The target is the YfcL protein from Catenovulum, possibly just one domain of it: MQQAQEFLDEIENKLDALVANADEDTLFTSGYLRGHIMLAAGYLENDNKMTIDNIISATNDSLEKAIAAGELSDEDQVLVKSLWASLL

The starting design is a 77-residue minibinder: GIEEAVERLSSEDPSERAEALREVKEELKRRIARLIAAGSITPEQLARYRALLGIADSPLGLPKLPVFAEMVRALVS

Predicted structure:
């Protein structure tokens, strides 16, 4: 319940810290990842299933589907996955 | 339109920048929805819209965002 919201708040704080003076790659990767995380969290909240583990699992699934659809270059895949890992 | 809102992201007035960011966010949402409905969005475009919407949703306060503005211009041009 509140633990999952605290998890999301910390993620947002970390991502916001990256935006100041960010280059295009950093803005892209942080914005892209934030979008996936917050969309996953929103669906989980609507279903009353928002836990830290579910947010991580749903975000991983969402990223895998987007990568399979061709949304990211090889370089962007590495950057997004590395950033995501650093937030966990 | 969106070009005018993007120009206002550089305003010296923080309230004007905040309003401009809201307008940019709403226009990006409308544009991505139209592209999806028309079946004309590429995966690369989808990724760019997601990234920019993710930045527009961030509670960043009101600094000027010149790199963000240029990324929006490139996407919608």

The site is mostly helical. The target's Leu27, Phe28, Gly31 and Tyr32 form a largely hydrophobic patch, with Asp16, Glu24 and Arg34 offering charges nearby and a loop carrying Gly70 and Glu71. The binder meets this surface with helix 3, helix 4 and the loop between them. All structures and shifts in binding here are computed, and none has been checked by experiment. Each variant is made from, and compared with, the parent sequence, meaning the best design so far.

The first variant combines p.Val67Glu and p.Met71Asp in helix 4. Both original residues rest on the target's Glu24 and Leu27, and the methionine also reaches Phe28. The predicted effect on binding is strongly negative, and no reliable complex emerges. Carboxylates probably fit poorly against hydrophobic side chains and beside a glutamate, though neither change is tested alone.

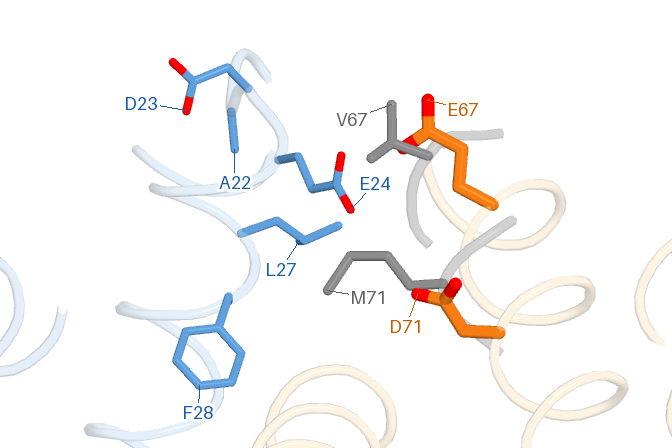
Changes p.Val67Glu and p.Met71Asp near target Glu24, Leu27 and Phe28, with old side chains gray, new ones orange and target residues blue. Dashes in these pictures mark polar contacts in a single prediction; some don't hold up in repeat predictions, and the text doesn't count them.

Next come p.Pro43Val and p.Ala47Thr in helix 3. The proline lies against the target's Gly70 and Glu71, the alanine against Phe28, Tyr32 and Glu71. Carrying both, the binder is expected to attach far less firmly. Its placement becomes uncertain. A branched threonine may crowd the aromatic rings, or the proline's shape may matter.

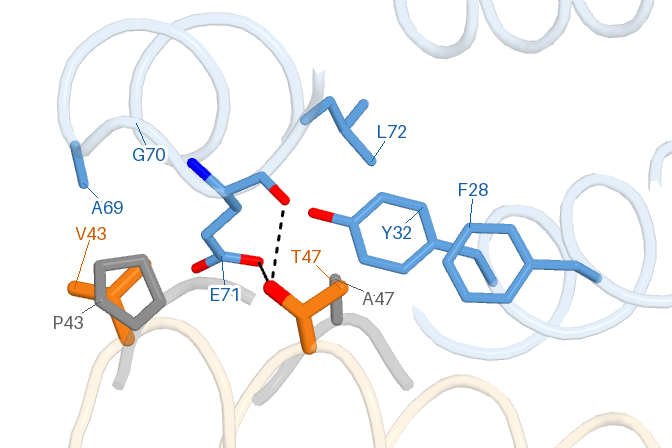
Changes p.Pro43Val and p.Ala47Thr with target Phe28, Tyr32, Gly70 and Glu71.

In helix 2, p.Lys29Glu reverses the charge of a residue with no lasting target contact. Given this change, the binder is predicted to bind much worse. No dependable arrangement is found, and direct contacts do not explain why.

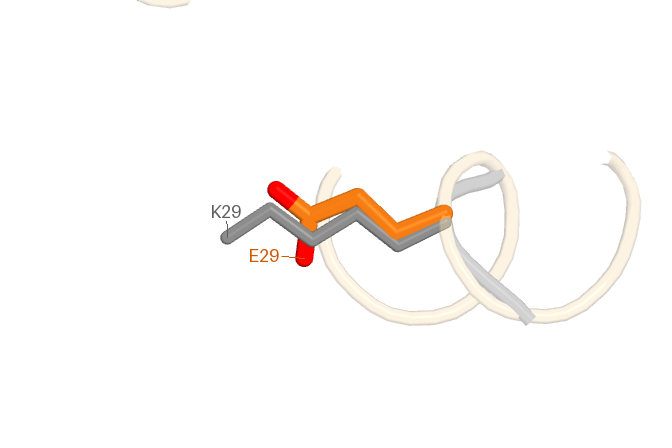
Change p.Lys29Glu overlaid on the parent's pose, with no target residue close enough to show.

The pair p.Ser58Tyr and p.Val67Tyr replaces a loop serine that hydrogen bonds to the target's Asp16 and the valine lying on its Glu24 and Leu27. For predicted binding, this is very harmful. Tyr58 spreads across the target from Leu15 to Arg34 and hydrogen bonds to Ser30, while Tyr67 keeps only Glu24. The binder's Lys64 picks up target Val19 and Ala22, but its Ala47 leaves Phe28, its Arg48 loses a salt bridge to Glu24, and its Gly54 loses a backbone hydrogen bond to Arg34. The rings seem to win their contacts by disturbing the fit elsewhere.

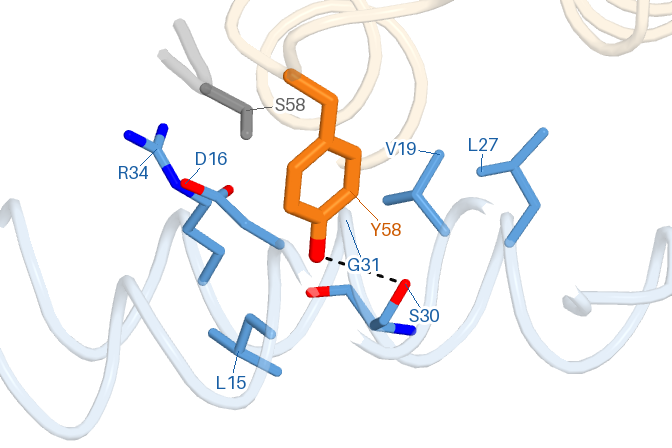
Change p.Ser58Tyr among target Leu15, Asp16, Val19, Ser30 and Arg34.

Another variant joins p.Arg48Asn to p.Leu65Val. The helix 3 arginine pairs with the target's Glu24 and leans on Phe28, while the helix 4 leucine just grazes target Val19. The modelled effect is negative. Asn48 hardly reaches Phe28, and although the binder's Pro63 and Lys64 gain contacts, its Ala47, Ile55 and Met71 each lose some hold on the hydrophobic patch. Asparagine may simply be too short.

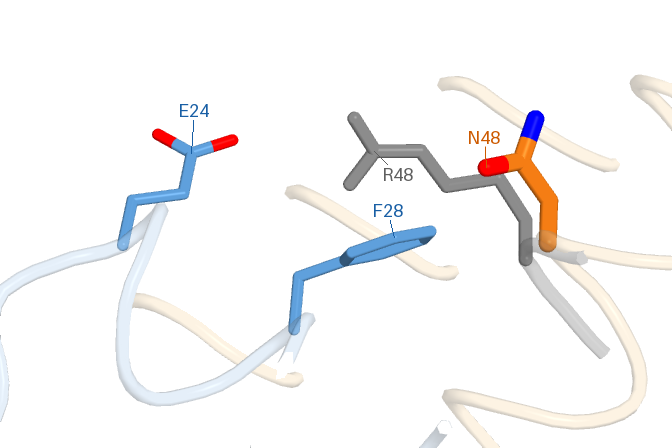
Change p.Arg48Asn beside target Glu24 and Phe28.

With p.Leu46Lys, a helix 3 leucine resting against the target's Glu71 becomes positively charged. The binder is predicted to attach much less firmly, and it cannot be placed with confidence. A nearby opposite charge does not guarantee a salt bridge, and leucine's nonpolar packing may be worth more here.

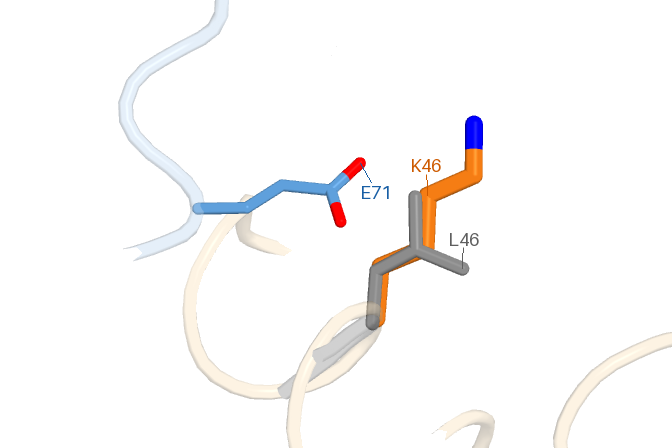
Change p.Leu46Lys overlaid on the parent's pose, next to target Glu71.

Back in the binder's loop, p.Ser58Pro replaces the serine bonded to the target's Asp16. This variant is expected to bind far worse. Proline finds no steady partner, the binder's Arg48 loses its salt bridge, and its Ala47 and Ile55 slip off target Phe28 and Gly31. Proline cannot donate a hydrogen bond and restricts the backbone, either of which could unseat the loop.

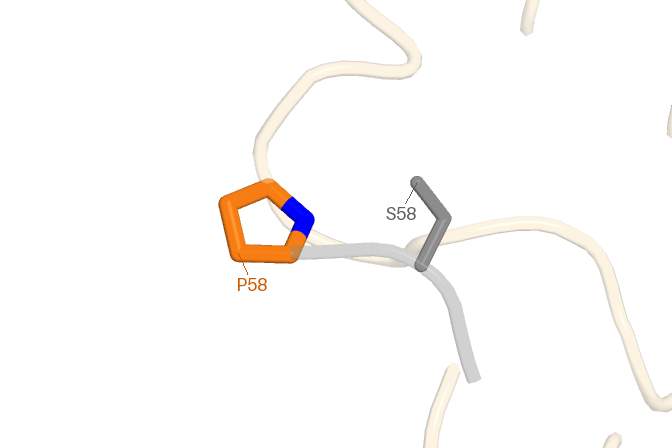
Change p.Ser58Pro with the old binder overlaid on the new pose and no target residue within drawing range.

Now p.Ala47Asn accompanies p.Ser58Tyr, altering the alanine against target Phe28, Tyr32 and Glu71 and the serine bonded to Asp16. The combination is computed to be very harmful to binding, with no trustworthy bound structure. Both positions gain bulk, so crowding at either is plausible.

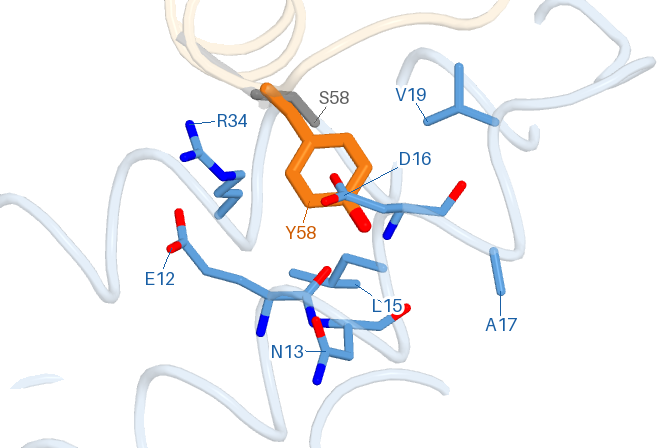
Change p.Ser58Tyr overlaid on the parent's pose, near target Asp16, Val19 and Arg34.

The change p.Ala51Val enlarges a helix 3 residue that sits against the target's Phe28 and Tyr32. Its predicted effect on binding is strongly negative, and the docking is unresolved. There is probably little room beyond a methyl group here, and valine also suits a helix less well than alanine.

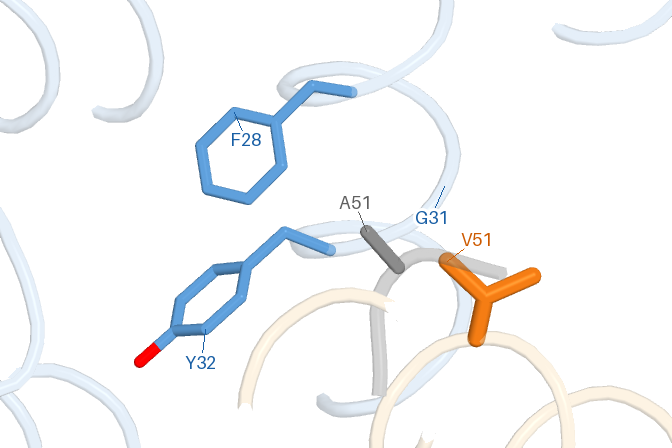
Change p.Ala51Val facing target Phe28, Gly31 and Tyr32.

In the same helix, p.Ala47His comes with p.Gly54Glu. The alanine touches target Phe28, Tyr32 and Glu71, and the glycine's backbone hydrogen bonds to target Arg34. Carrying these, the binder is expected to hold far less firmly. No convincing complex results. Enlarging either small residue may keep the helix from approaching closely.

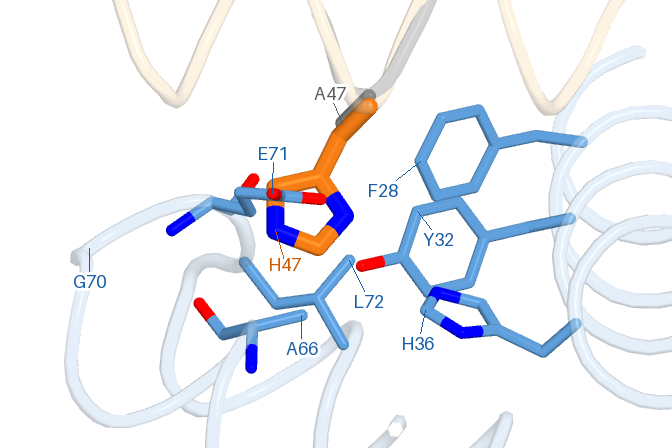
Change p.Ala47His overlaid on the parent's pose, among target Phe28, Tyr32, His36 and Glu71.

The changes p.Pro43Gly and p.Leu60Pro affect the proline on the target's Gly70 and Glu71 and a loop leucine on its Asp16. Given both, the binder is predicted to bind worse. Gly43 only brushes the target loop and Pro60 has no regular partner, although the binder's Ser58 gains a hydrogen bond to target Arg34. Losing the ring's packing at position 43 is one possible cause, and stiffening the loop is another.

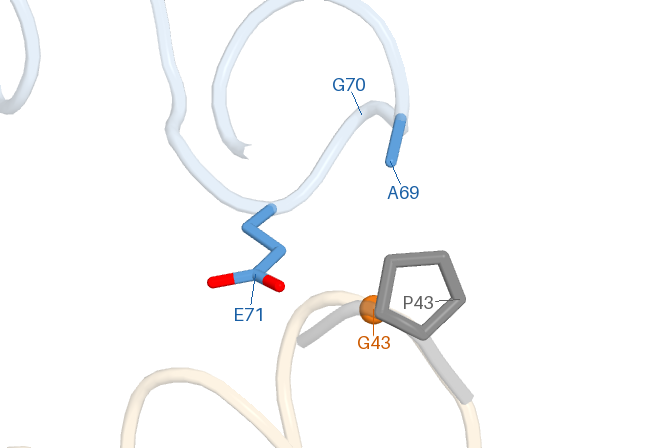
Change p.Pro43Gly beside target Ala69, Gly70 and Glu71.

Made alone, p.Leu60Tyr swaps that leucine on target Asp16 for an aromatic residue. For predicted binding it is essentially inconsequential, and the parent sequence stays. Tyr60 makes no persistent contact, which suggests that the leucine's touch on Asp16 contributes little.

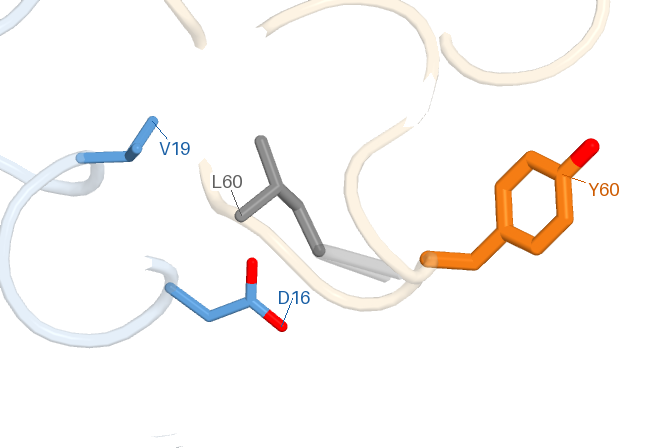
Change p.Leu60Tyr with target Asp16 and Val19.

With p.Arg48Tyr, a ring replaces the arginine that bridges to the target's Glu24 and lies along Phe28. The computed effect is strongly negative. Tyr48 still meets Phe28 but forms no salt bridge, and the binder's Ala47 loses Phe28. A long, flexible, positive side chain appears to suit this spot better than a rigid neutral one.

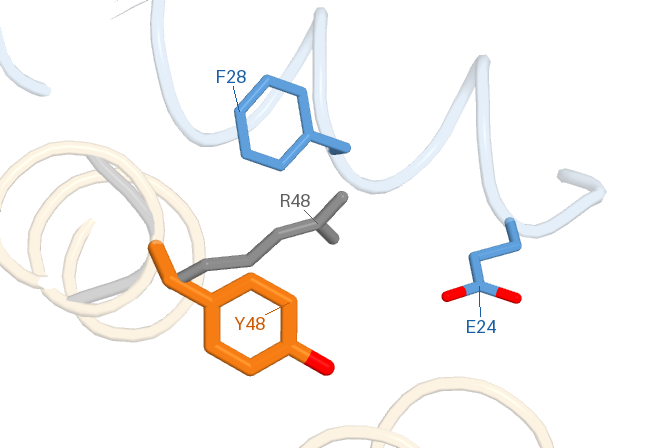
Change p.Arg48Tyr beside target Glu24 and Phe28.

Nearby, p.Arg50His shortens a helix 3 residue that contacts the target's Tyr32 and His36 and forms a salt bridge with Glu71. The binder is predicted to attach far less firmly, and its position is left in doubt. Histidine, mostly uncharged at neutral pH, probably supplies neither arginine's reach nor its attraction to the glutamate.

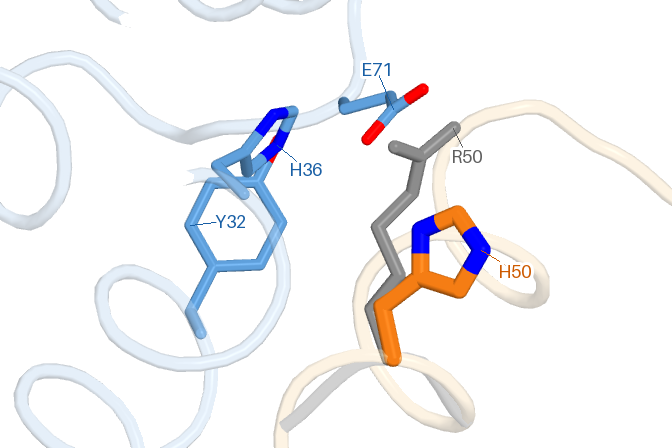
Change p.Arg50His overlaid on the parent's pose, with target Tyr32, His36 and Glu71.

Here p.Val67Tyr is tried by itself, at the valine on target Glu24 and Leu27. The variant is expected to bind worse. Tyr67 lies over the target's Ala22, Asp23 and Glu24 but gives up Leu27, and the binder's Arg48 loses its salt bridge. The ring may be too large to sit where valine does.

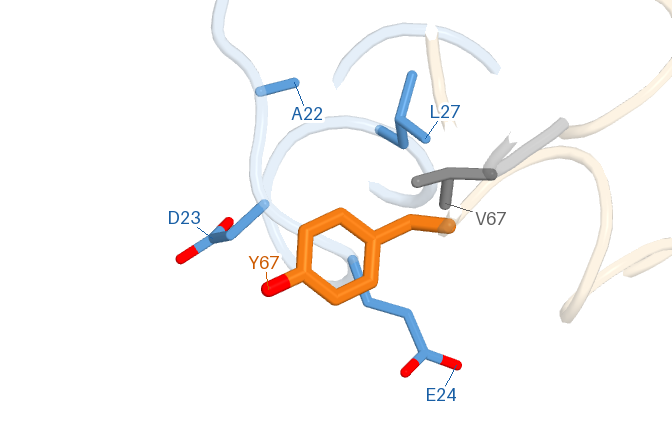
Change p.Val67Tyr with target Ala22, Asp23, Glu24 and Leu27.

The change p.Ala51Pro returns to the alanine against target Phe28 and Tyr32. It is modelled as very harmful to binding, and no credible docking is obtained. Proline within helix 3 removes a backbone hydrogen bond and probably distorts the face presented to the target.

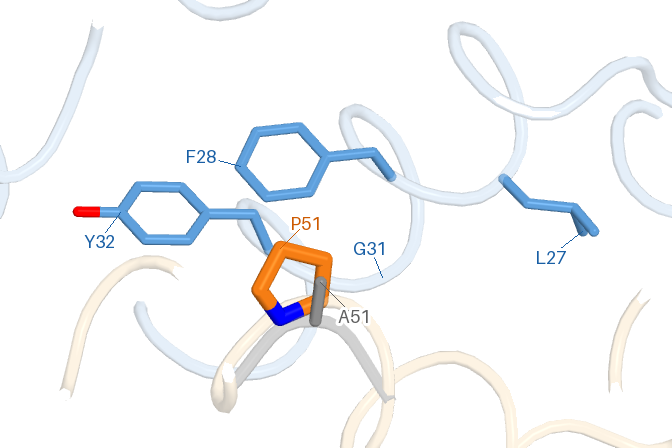
Change p.Ala51Pro overlaid on the parent's pose, with target Leu27, Phe28, Gly31 and Tyr32.

In helix 4, p.Lys64Gln puts a neutral amide in place of a lysine that has no steady target contact. The predicted effect on binding is strongly positive, and this variant becomes the parent sequence. Gln64 hydrogen bonds to the backbone of the target's Ala20 and Ala22 and rests on Leu27, while the binder's Ser58 gains packing with target Val19 and a hydrogen bond to Arg34. An amide can both donate and accept hydrogen bonds, which probably suits this stretch of backbone. The binder's Arg48 and Arg50 lose their salt bridges and its Ala47 leaves target Phe28, so those contacts appear dispensable in this arrangement.

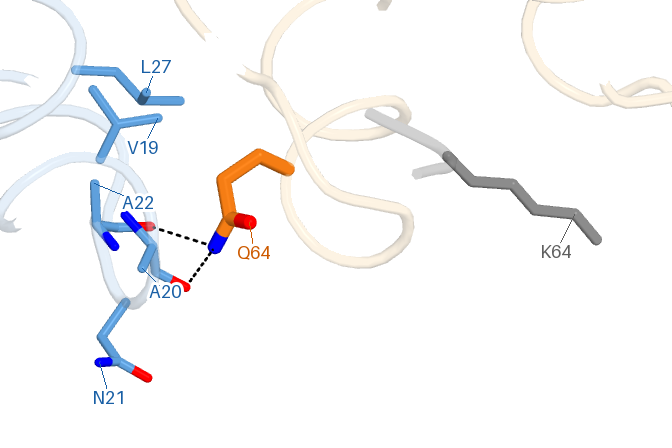
Change p.Lys64Gln with the old binder overlaid on the new pose, near target Ala20, Ala22 and Leu27.

From that parent sequence, p.Glu44Gln alters a helix 3 residue that skims target Gly70 and Glu71, and p.Gln64Lys replaces the glutamine engaging Ala20, Ala22 and Leu27. The binder is expected to attach far less firmly. It shifts on the target, leaving Gln44 faintly touching target Asp25, Glu75 and Asp76, and Lys64 grazing target Leu39. The binder's loop loses contacts with target Asp16, Val19 and Arg34. Removing the amide anchor is the likely cause, though position 44 may contribute.

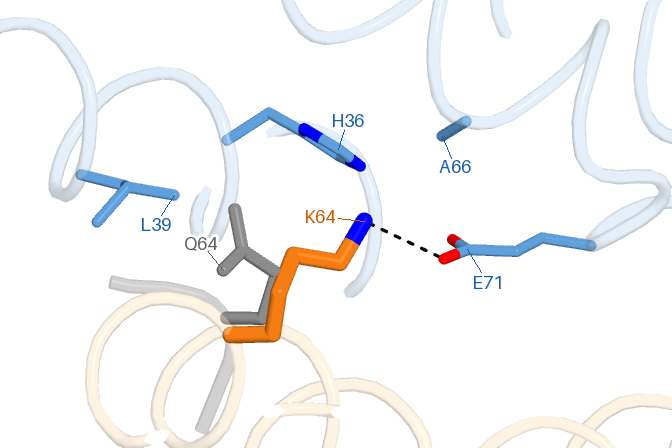
Change p.Gln64Lys with the old binder overlaid on the new pose, near target His36, Leu39, Ala66 and Glu71.

Again starting from the Gln64 parent sequence, p.Pro66Ala and p.Val67Ile modify helix 4. The proline has no regular target contact, and the valine lies on target Glu24 and Leu27. Given both changes, the binder is predicted to bind better, and both are kept. Ile67 retains those partners and adds target Asp23, while Ala66 stays out of contact. Isoleucine may fill the space more fully and alanine may steady the helix, but their contributions cannot be separated.

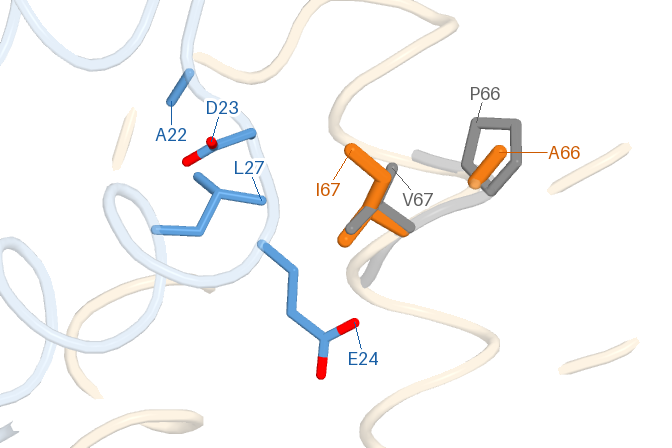
Changes p.Pro66Ala and p.Val67Ile with target Ala22, Asp23, Glu24 and Leu27.

The best design overall carries p.Lys64Gln, p.Pro66Ala and p.Val67Ile, has a confidently modelled interface, and is predicted to bind far better than the start: GIEEAVERLSSEDPSERAEALREVKEELKRRIARLIAAGSITPEQLARYRALLGIADSPLGLPQLAIFAEMVRALVS

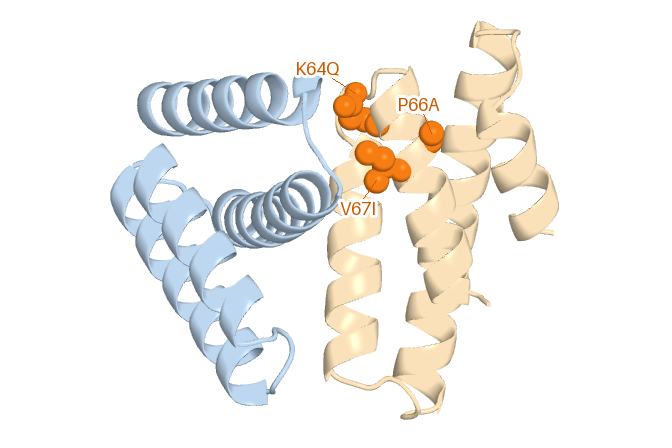
The final complex, with the target pale blue, the binder pale orange and side chains that differ from the start as orange spheres.

The predictions favor a binder whose helix 3 lies close against the target's Phe28 and Tyr32, with small alanines at binder positions 47 and 51. Around them, the binder's Pro43 and Leu46 cover target Glu71, and its Ile55 and Met71 supply nonpolar packing on target Leu27 and Phe28. Arginine is preferred to the replacements tried at binder positions 48 and 50, even though neither salt bridge survives in the final model.

Beyond that helix, they favor a small hydrogen-bonding serine at binder position 58, facing target Val19 and Arg34, and a glutamine at 64 to engage the backbone of target Ala22. Position 67 does best with a medium aliphatic side chain on target Leu27, here isoleucine alongside Ala66, while position 60 tolerates tyrosine. They argue against extra bulk at the close-packed alanines, proline at 51 or 58, tyrosine at 58 or 67, lysine at 46, glutamate at 29, and acidic side chains facing the target's Glu24 and its hydrophobic neighbors.